# Reviewing an antibody Fv against a Ner winged helix-turn-helix domain

The target is a Ner winged helix-turn-helix DNA-binding domain-containing protein from a BD1-7 clade bacterium.

Target sequence: MSKLETTHSPAEDWHPEDIKAEIRKRCGSVAALAQANGYEKPRTFLNVLRMKYPKVEAIIADAIGVPAAEIWPSRYQDPIKIRPLNHRSVA

Starting Fv: VH: EVQLVESGGVLVKPGGSLKLSCAASGFTFSNYGMSWVRQTPEKRLEWVATILGYSGLKYYTDDVKGRFTVSRDNARNNLFLQMSHLRSEDTGIYYCSRINARIDIDFWGRGTTLTVSS VL: DIQMTQSPTSLSVSVGETVTITCRISENINNDLAWYQQKEGKSPQLLVYAASNLADGVPSRFSGSGSGTQYSLKINSLQSEDFGNYYCQHGYDIPSTFGGGTKVEIK

Predicted complex (target, then binder):
Amino acid sequence: MSKLETTHSPAEDWHPEDIKAEIRKRCGSVAALAQANGYEKPRTFLNVLRMKYPKVEAIIADAIGVPAAEIWPSRYQDPIKIRPLNHRSVA
Amino acid sequence: EVQLVESGGVLVKPGGSLKLSCAASGFTFSNYGMSWVRQTPEKRLEWVATILGYSGLKYYTDDVKGRFTVSRDNARNNLFLQMSHLRSEDTGIYYCSRINARIDIDFWGRGTTLTVSS
Amino acid sequence: DIQMTQSPTSLSVSVGETVTITCRISENINNDLAWYQQKEGKSPQLLVYAASNLADGVPSRFSGSGSGTQYSLKINSLQSEDFGNYYCQHGYDIPSTFGGGTKVEIK
Repeated sequence: MSKLETTHSPAEDWHPEDIKAEIRKRCGSVAALAQANGYEKPRTFLNVLRMKYPKVEAIIADAIGVPAAEIWPSRYQDPIKIRPLNHRSVA
Repeated sequence: EVQLVESGGVLVKPGGSLKLSCAASGFTFSNYGMSWVRQTPEKRLEWVATILGYSGLKYYTDDVKGRFTVSRDNARNNLFLQMSHLRSEDTGIYYCSRINARIDIDFWGRGTTLTVSS
Repeated sequence: DIQMTQSPTSLSVSVGETVTITCRISENINNDLAWYQQKEGKSPQLLVYAASNLADGVPSRFSGSGSGTQYSLKINSLQSEDFGNYYCQHGYDIPSTFGGGTKVEIK
């Protein structure tokens, strides 16, 4: 989040269009990301913008380079689940 | 044709250490996440660890955190599981597996047997 | 963790019978459920993915069904090569967990 955005609600999820824009910048399209992960059509990846699906959230987060808990704070508010799915375990 | 061949399973005493290996062929290894799944003597299947292909991010089941480390060598198409502080409940057949996000595990290796016993 | 309850634990059946194995899950897993077959002395092999899609090369006597928190694997007209162990697995979250297995054996 930019310094100007620190006054926003800490539980505010990214807007779906911002998520799609980041996917397009990194992967070309939501469809391309889906296909790279074995999904012929992007519907599952588009649905996750509105409904939780932790595995697909982790794929999108990895593609964007931002922890899933930062993209969807409302889905990761449980203290045990605060860590994003793509968080590295201690080596 | 996809092949996954595990090796390194032996008899080890409790508290011991061991490194398992999996040789992969027949696909572009770096494009796939890989997992270790173990089968207990009671025939239960338990997910152990996953490592992603591109990012290299690692995930572990809770009871192996701090004891096991998954790693990969994409240049040589190898997956590894370094294990330490082994316990009797770690006994089982360890399978190397390939992951597709929609399917989950689409190919299993032949397995390598680890026995942890006094 | 997501809890997976597979039933029955075992079946004793004859060739030609129809078998149904059920997997109950503690939460909705969005159809992200796979079925595996393991024959004695072999590694598991994929039968069904995404609840109802047959993997390549799997005979049409196998079918998967269900949604939400309950899923089933059906084997119509069981053949002698179908004896072995069967497992369900969800892929909805990490950790990915397996059902306890179902042993299908000859009567």

The site spans target helix residues such as Asn37, Pro54, Lys55 and Asp62, along with loop residues such as Tyr39, Lys52 and Tyr53. At the start, CDR-H2 meets target Asp62 through VH Leu52 and Ser55, while CDR-H3 lies against Asn37 and Tyr39. CDR-L1 and CDR-L3 gather around the target stretch from Lys52 to Lys55.

Numbering runs sequentially along each chain, and residues without a VH or VL label belong to the target. Every structure and effect here is computed, and none is measured.

## 1. VH L57P

Following VH L57P, the target is predicted to be bound far worse than by the starting design. VH Leu57 only grazes Asp62, yet the mutant has no reliable docked structure. Proline lacks an amide hydrogen and restricts the backbone, so it may distort CDR-H2.

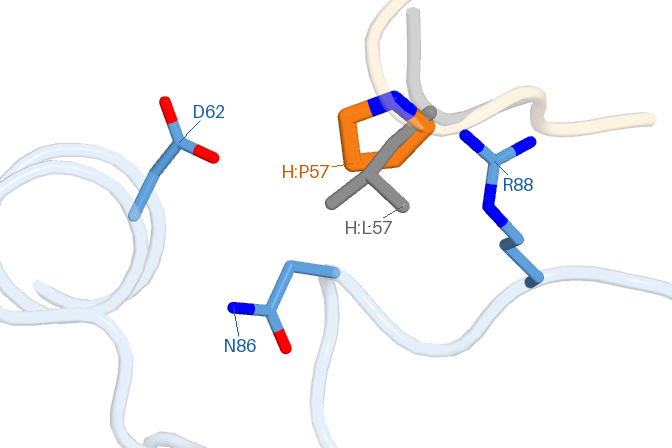
VH L57P laid onto the earlier pose near target Asp62, Asn86 and Arg88, with the old side chain gray, the new one orange and target residues blue. Each close-up shows one of several predicted models, with close polar atoms joined by dashes; the description keeps to bonds found in a majority of the models.

## 2. VH Y59W

With VH Y59W, predicted binding comes out far weaker than for the starting design. VH Tyr59 has no consistent contact with the target, and the mutant cannot be placed with confidence. The larger ring may crowd its neighbours, but the contacts do not explain the loss.

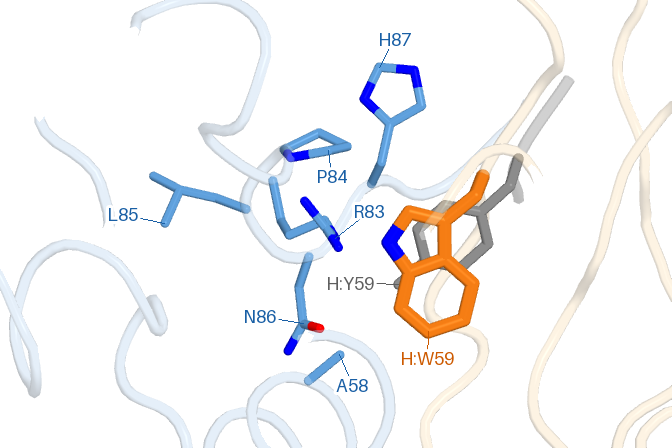
VH Y59W with target Ala58 and the stretch from Arg83 to His87.

## 3. VH S55F

Incorporating VH S55F is predicted to boost affinity. VH Ser55 offers a hydrogen bond to Asp62. Phenylalanine bonds to that residue through its backbone instead, and packs against Asp62, Ile64 and Gly65. VH Tyr59 also gains a contact with Ala58.

The ring probably helps by covering surface that serine cannot reach, while the main chain supplies the polar contacts. This mutant becomes the best design so far.

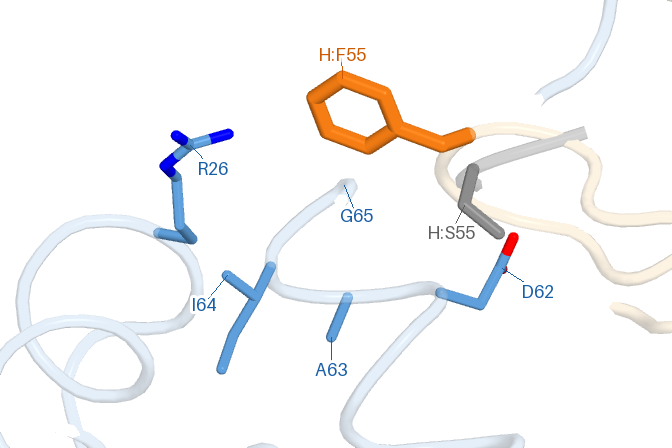
VH S55F, with the old binder laid onto the new pose, beside target Arg26 and Asp62 through Gly65.

## 4. VH Y54F

If VH Y54F is applied, binding is expected to stay about flat. Both rings rest on Asp62 and Ala63, and both residues keep a backbone hydrogen bond to Asp62. The hydroxyl seems to add little in this design. VH Tyr54 stays.

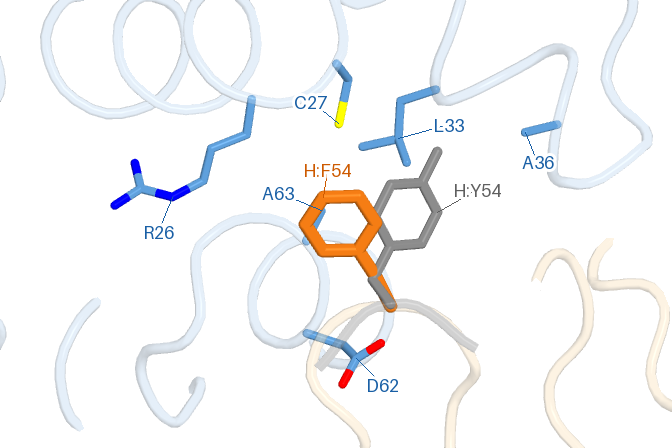
VH Y54F among target Arg26, Leu33, Asp62 and Ala63.

## 5. VH L57T

The computed call for VH L57T is essentially no change. In the best design so far, VH Leu57 touches Ala61 and Asp62, and its backbone bonds to Asp62. Threonine keeps the Asp62 contacts and adds another hydrogen bond there, but gives up Ala61. VH Tyr59 also loses Ala58. The polar gain may simply offset the lost packing, and the swap is not kept.

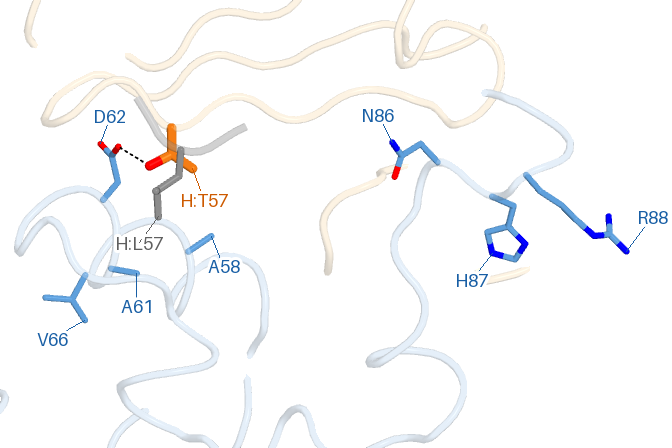
VH L57T beside target Ala58, Ala61, Asp62 and Val66.

## 6. VL D93E

The predicted verdict on VL D93E is unchanged binding. Either acid sits against Pro54, so the extra methylene finds no new partner. The mutant loses the contact between VH Tyr59 and Ala58, and the hydrogen bond from VL Tyr92 to the Lys52 backbone, at no evident cost. VL Asp93 remains.

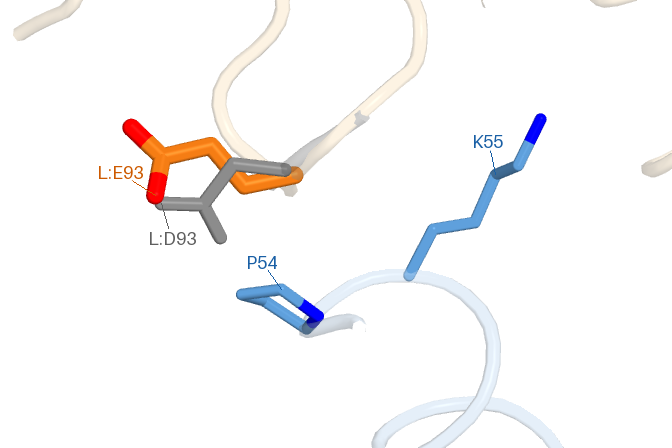
VL D93E next to target Pro54 and Lys55.

## 7. VH L57F

Following VH L57F, the target is expected to be bound better than by the best design so far. Phenylalanine keeps leucine's contacts with Ala61 and Asp62, including the backbone hydrogen bond, and extends to Gly65, Val66 and Pro67. VH Tyr59 again lets go of Ala58.

A broad ring plausibly suits this largely nonpolar loop, which neither leucine nor threonine packs against. The swap is carried forward alongside VH S55F.

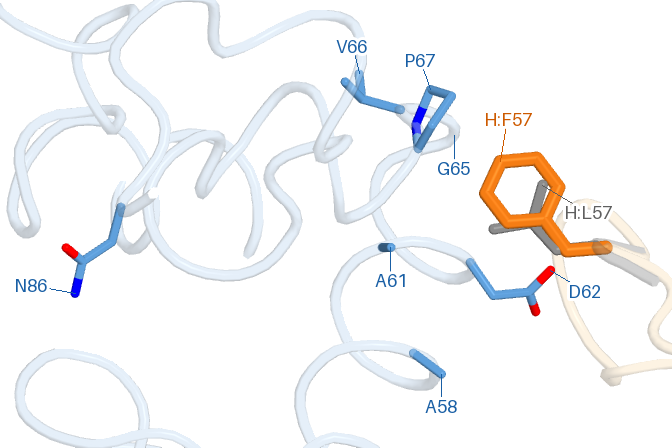
VH L57F with target Ala61, Asp62, Gly65, Val66 and Pro67.

## 8. VL D32H

With VL D32H, modelled binding comes out far weaker than for the best design so far. VL Asp32 forms a salt bridge with Lys55, and both packs against and hydrogen-bonds to Tyr53. The histidine mutant yields no trustworthy pose. Removing the negative charge and adding bulk could each contribute, and this swap cannot separate the two.

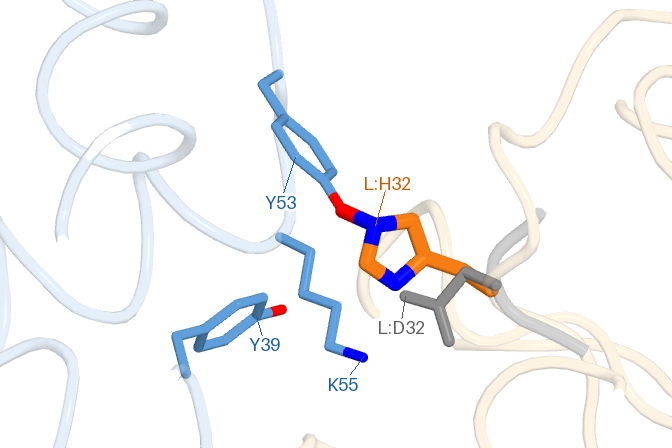
VL D32H near target Tyr39, Tyr53 and Lys55.

## 9. VH Y54F

Incorporating VH Y54F, now with VH Phe57 present, is predicted to leave affinity much as it is. The pose moves, but the packing on Asp62 and Ala63 and the backbone bond to Asp62 survive. The ring and main chain again seem sufficient, and tyrosine is retained.

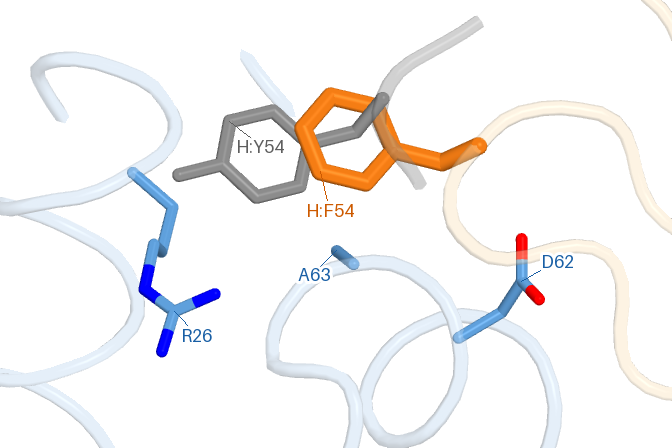
VH Y54F beside target Arg26, Asp62 and Ala63.

## 10. VL D32N

If VL D32N is applied, predicted binding drops sharply. Asparagine is close to aspartate in size and preserves both interactions with Tyr53, but cannot form the salt bridge to Lys55. The pose shifts, and VH Arg102 loses its backbone bond to Asn37 and its contact with Gly38.

Because shape changes so little, the result points to charge as the key property here. The salt bridge may also help hold the whole Fv in position. VL Asp32 stays.

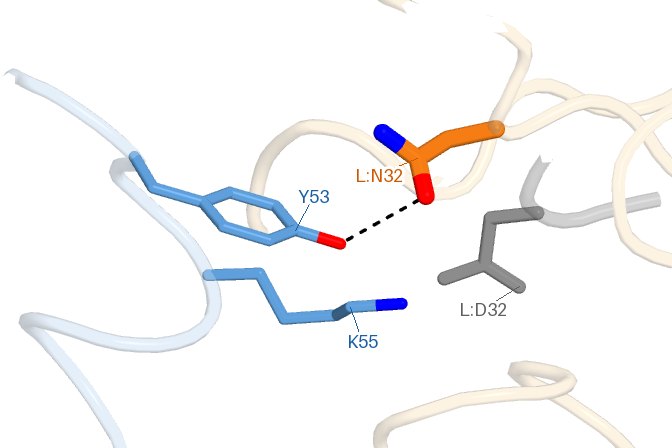
VL D32N with target Tyr53 and Lys55.

## 11. VH G53L

The computed call for VH G53L is a gain. Glycine and leucine make the same backbone hydrogen bond to Asp62, and the new side chain adds no target contact of its own. Nearby, VH Phe55 now packs against Arg26.

The benefit therefore looks indirect. Leucine may restrict the flexibility of CDR-H2 or seat VH Phe55 better, though the contacts cannot settle this. The mutant becomes the best design so far.

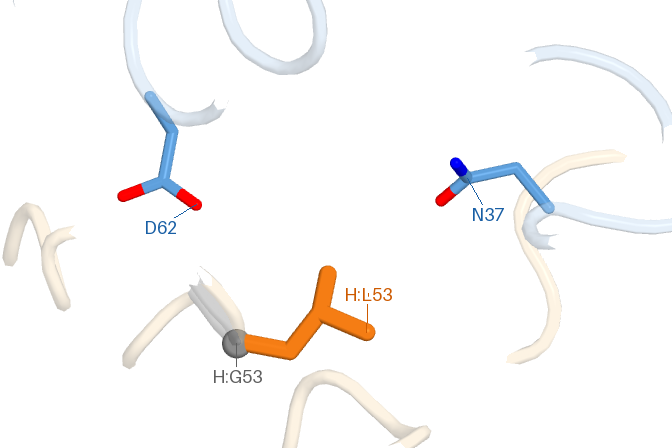
VH G53L with target Asn37 and Asp62.

## 12. VL D93E

The predicted verdict on VL D93E, this time with VH Leu53 and Phe57 in place, is roughly unchanged binding. Glutamate takes over aspartate's contact with Pro54, and VL Tyr92 again loses its bond to the Lys52 backbone. The longer acid appears to offer nothing extra and is not kept.

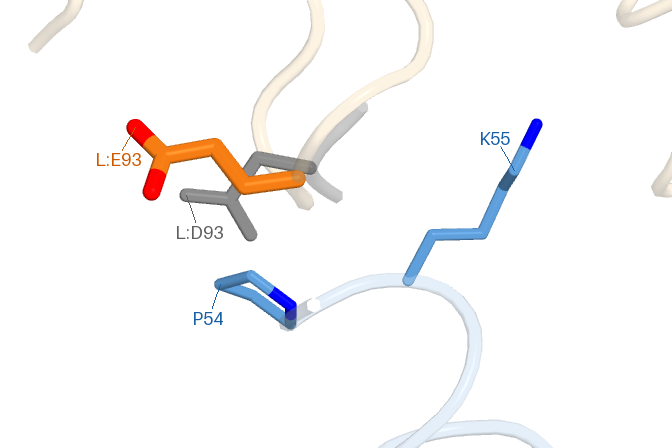
VL D93E beside target Pro54 and Lys55.

## 13. VH D104N

Following VH D104N, the target is predicted to be bound about as well as by the best design so far. The salt bridge from VH Asp104 to Lys55 becomes a neutral hydrogen bond, and VH Arg102 loses its backbone bond to Asn37.

The same chemical swap is very costly at VL Asp32, so the two acids facing Lys55 seem to matter unequally. A hydrogen bond may suffice here while the VL salt bridge is intact. VH Asp104 is retained.

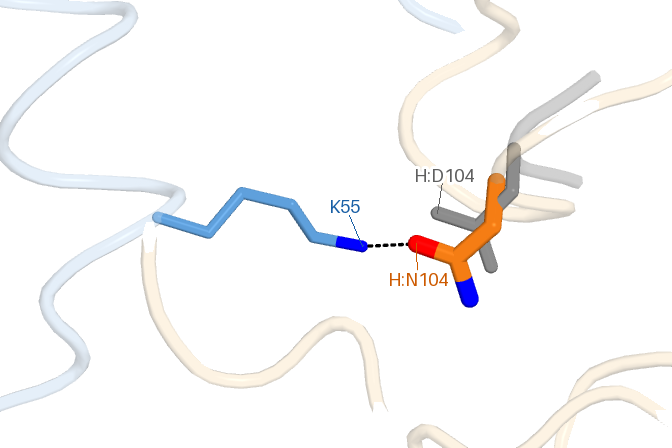
VH D104N with target Lys55.

## 14. VL D32K

With VL D32K, computed binding comes out far weaker than for the best design so far. The swap replaces the acid that engages Tyr53 and Lys55 with a long, positive side chain, and no dependable pose emerges. Repulsion from Lys55 is likely, although the histidine and asparagine mutants suggest that losing the acid is damaging enough. The swap is discarded.

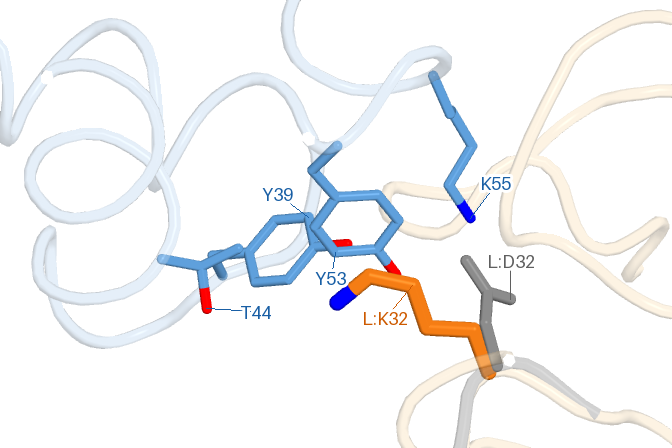
VL D32K laid onto the earlier pose near target Tyr39, Tyr53 and Lys55.

## 15. VH F55E

Incorporating VH F55E is predicted to reduce affinity. Glutamate keeps the backbone bonds to Asp62 and still touches Asp62 and Gly65, but loses the ring's packing on Arg26, Ala63 and Ile64. It forms no salt bridge with Arg26, and its charge may sit poorly near Asp62. Together with the serine comparison, this suggests that broad nonpolar coverage is what the position rewards. VH Phe55 stays.

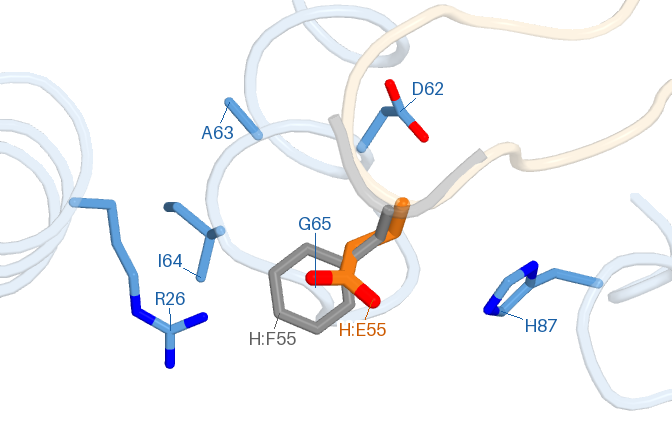
VH F55E among target Arg26 and Asp62 through Gly65.

## The final design

The best design overall is mutant 11, which carries VH G53L + S55F + L57F. All the retained swaps lie in CDR-H2. It is predicted to bind far better than the start, and its interface is modelled with confidence.

Final Fv: VH: EVQLVESGGVLVKPGGSLKLSCAASGFTFSNYGMSWVRQTPEKRLEWVATILLYFGFKYYTDDVKGRFTVSRDNARNNLFLQMSHLRSEDTGIYYCSRINARIDIDFWGRGTTLTVSS VL: DIQMTQSPTSLSVSVGETVTITCRISENINNDLAWYQQKEGKSPQLLVYAASNLADGVPSRFSGSGSGTQYSLKINSLQSEDFGNYYCQHGYDIPSTFGGGTKVEIK

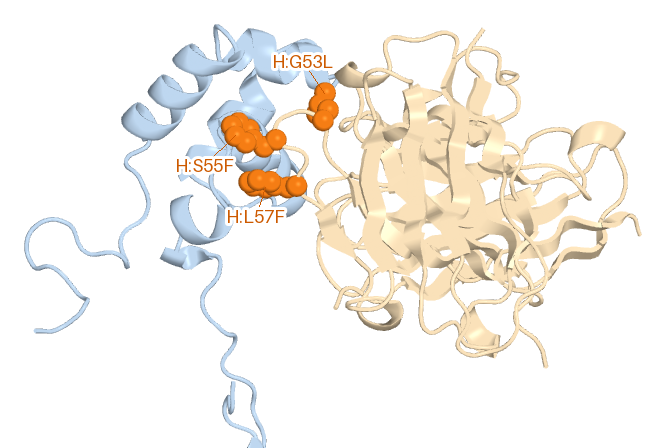
The final complex, with the target pale blue, the binder pale orange and the side chains that differ from the start as orange spheres.

## What this target wants

The predictions favor a binder anchored at Asp62 and Lys55. Around Asp62, they favor a CDR-H2 whose backbone, from VH 53 to 57, supplies hydrogen bonds while large side chains cover the adjoining surface. Phenylalanine is preferred at VH 55, against Arg26 and Asp62 through Gly65, and at VH 57, against Ala61 and the Gly65–Val66 loop. Leucine is preferred over glycine at VH 53. Either aromatic tested serves at VH 54, although tyrosine bonds to Asn37 in the final model and phenylalanine is untested in that background.

At Lys55, the predictions favor keeping aspartate at VL 32, whereas VH 104 accepts asparagine and VL 93 accepts either acid. VL Asn30, Gly91 and Tyr92 and VH Leu52, Ala101 and Arg102 also contribute contacts, but their preferences are untested.

The swaps predicted to hurt, and so to avoid, are histidine, asparagine or lysine at VL 32, proline at VH 57, tryptophan at VH 59 and glutamate at VH 55.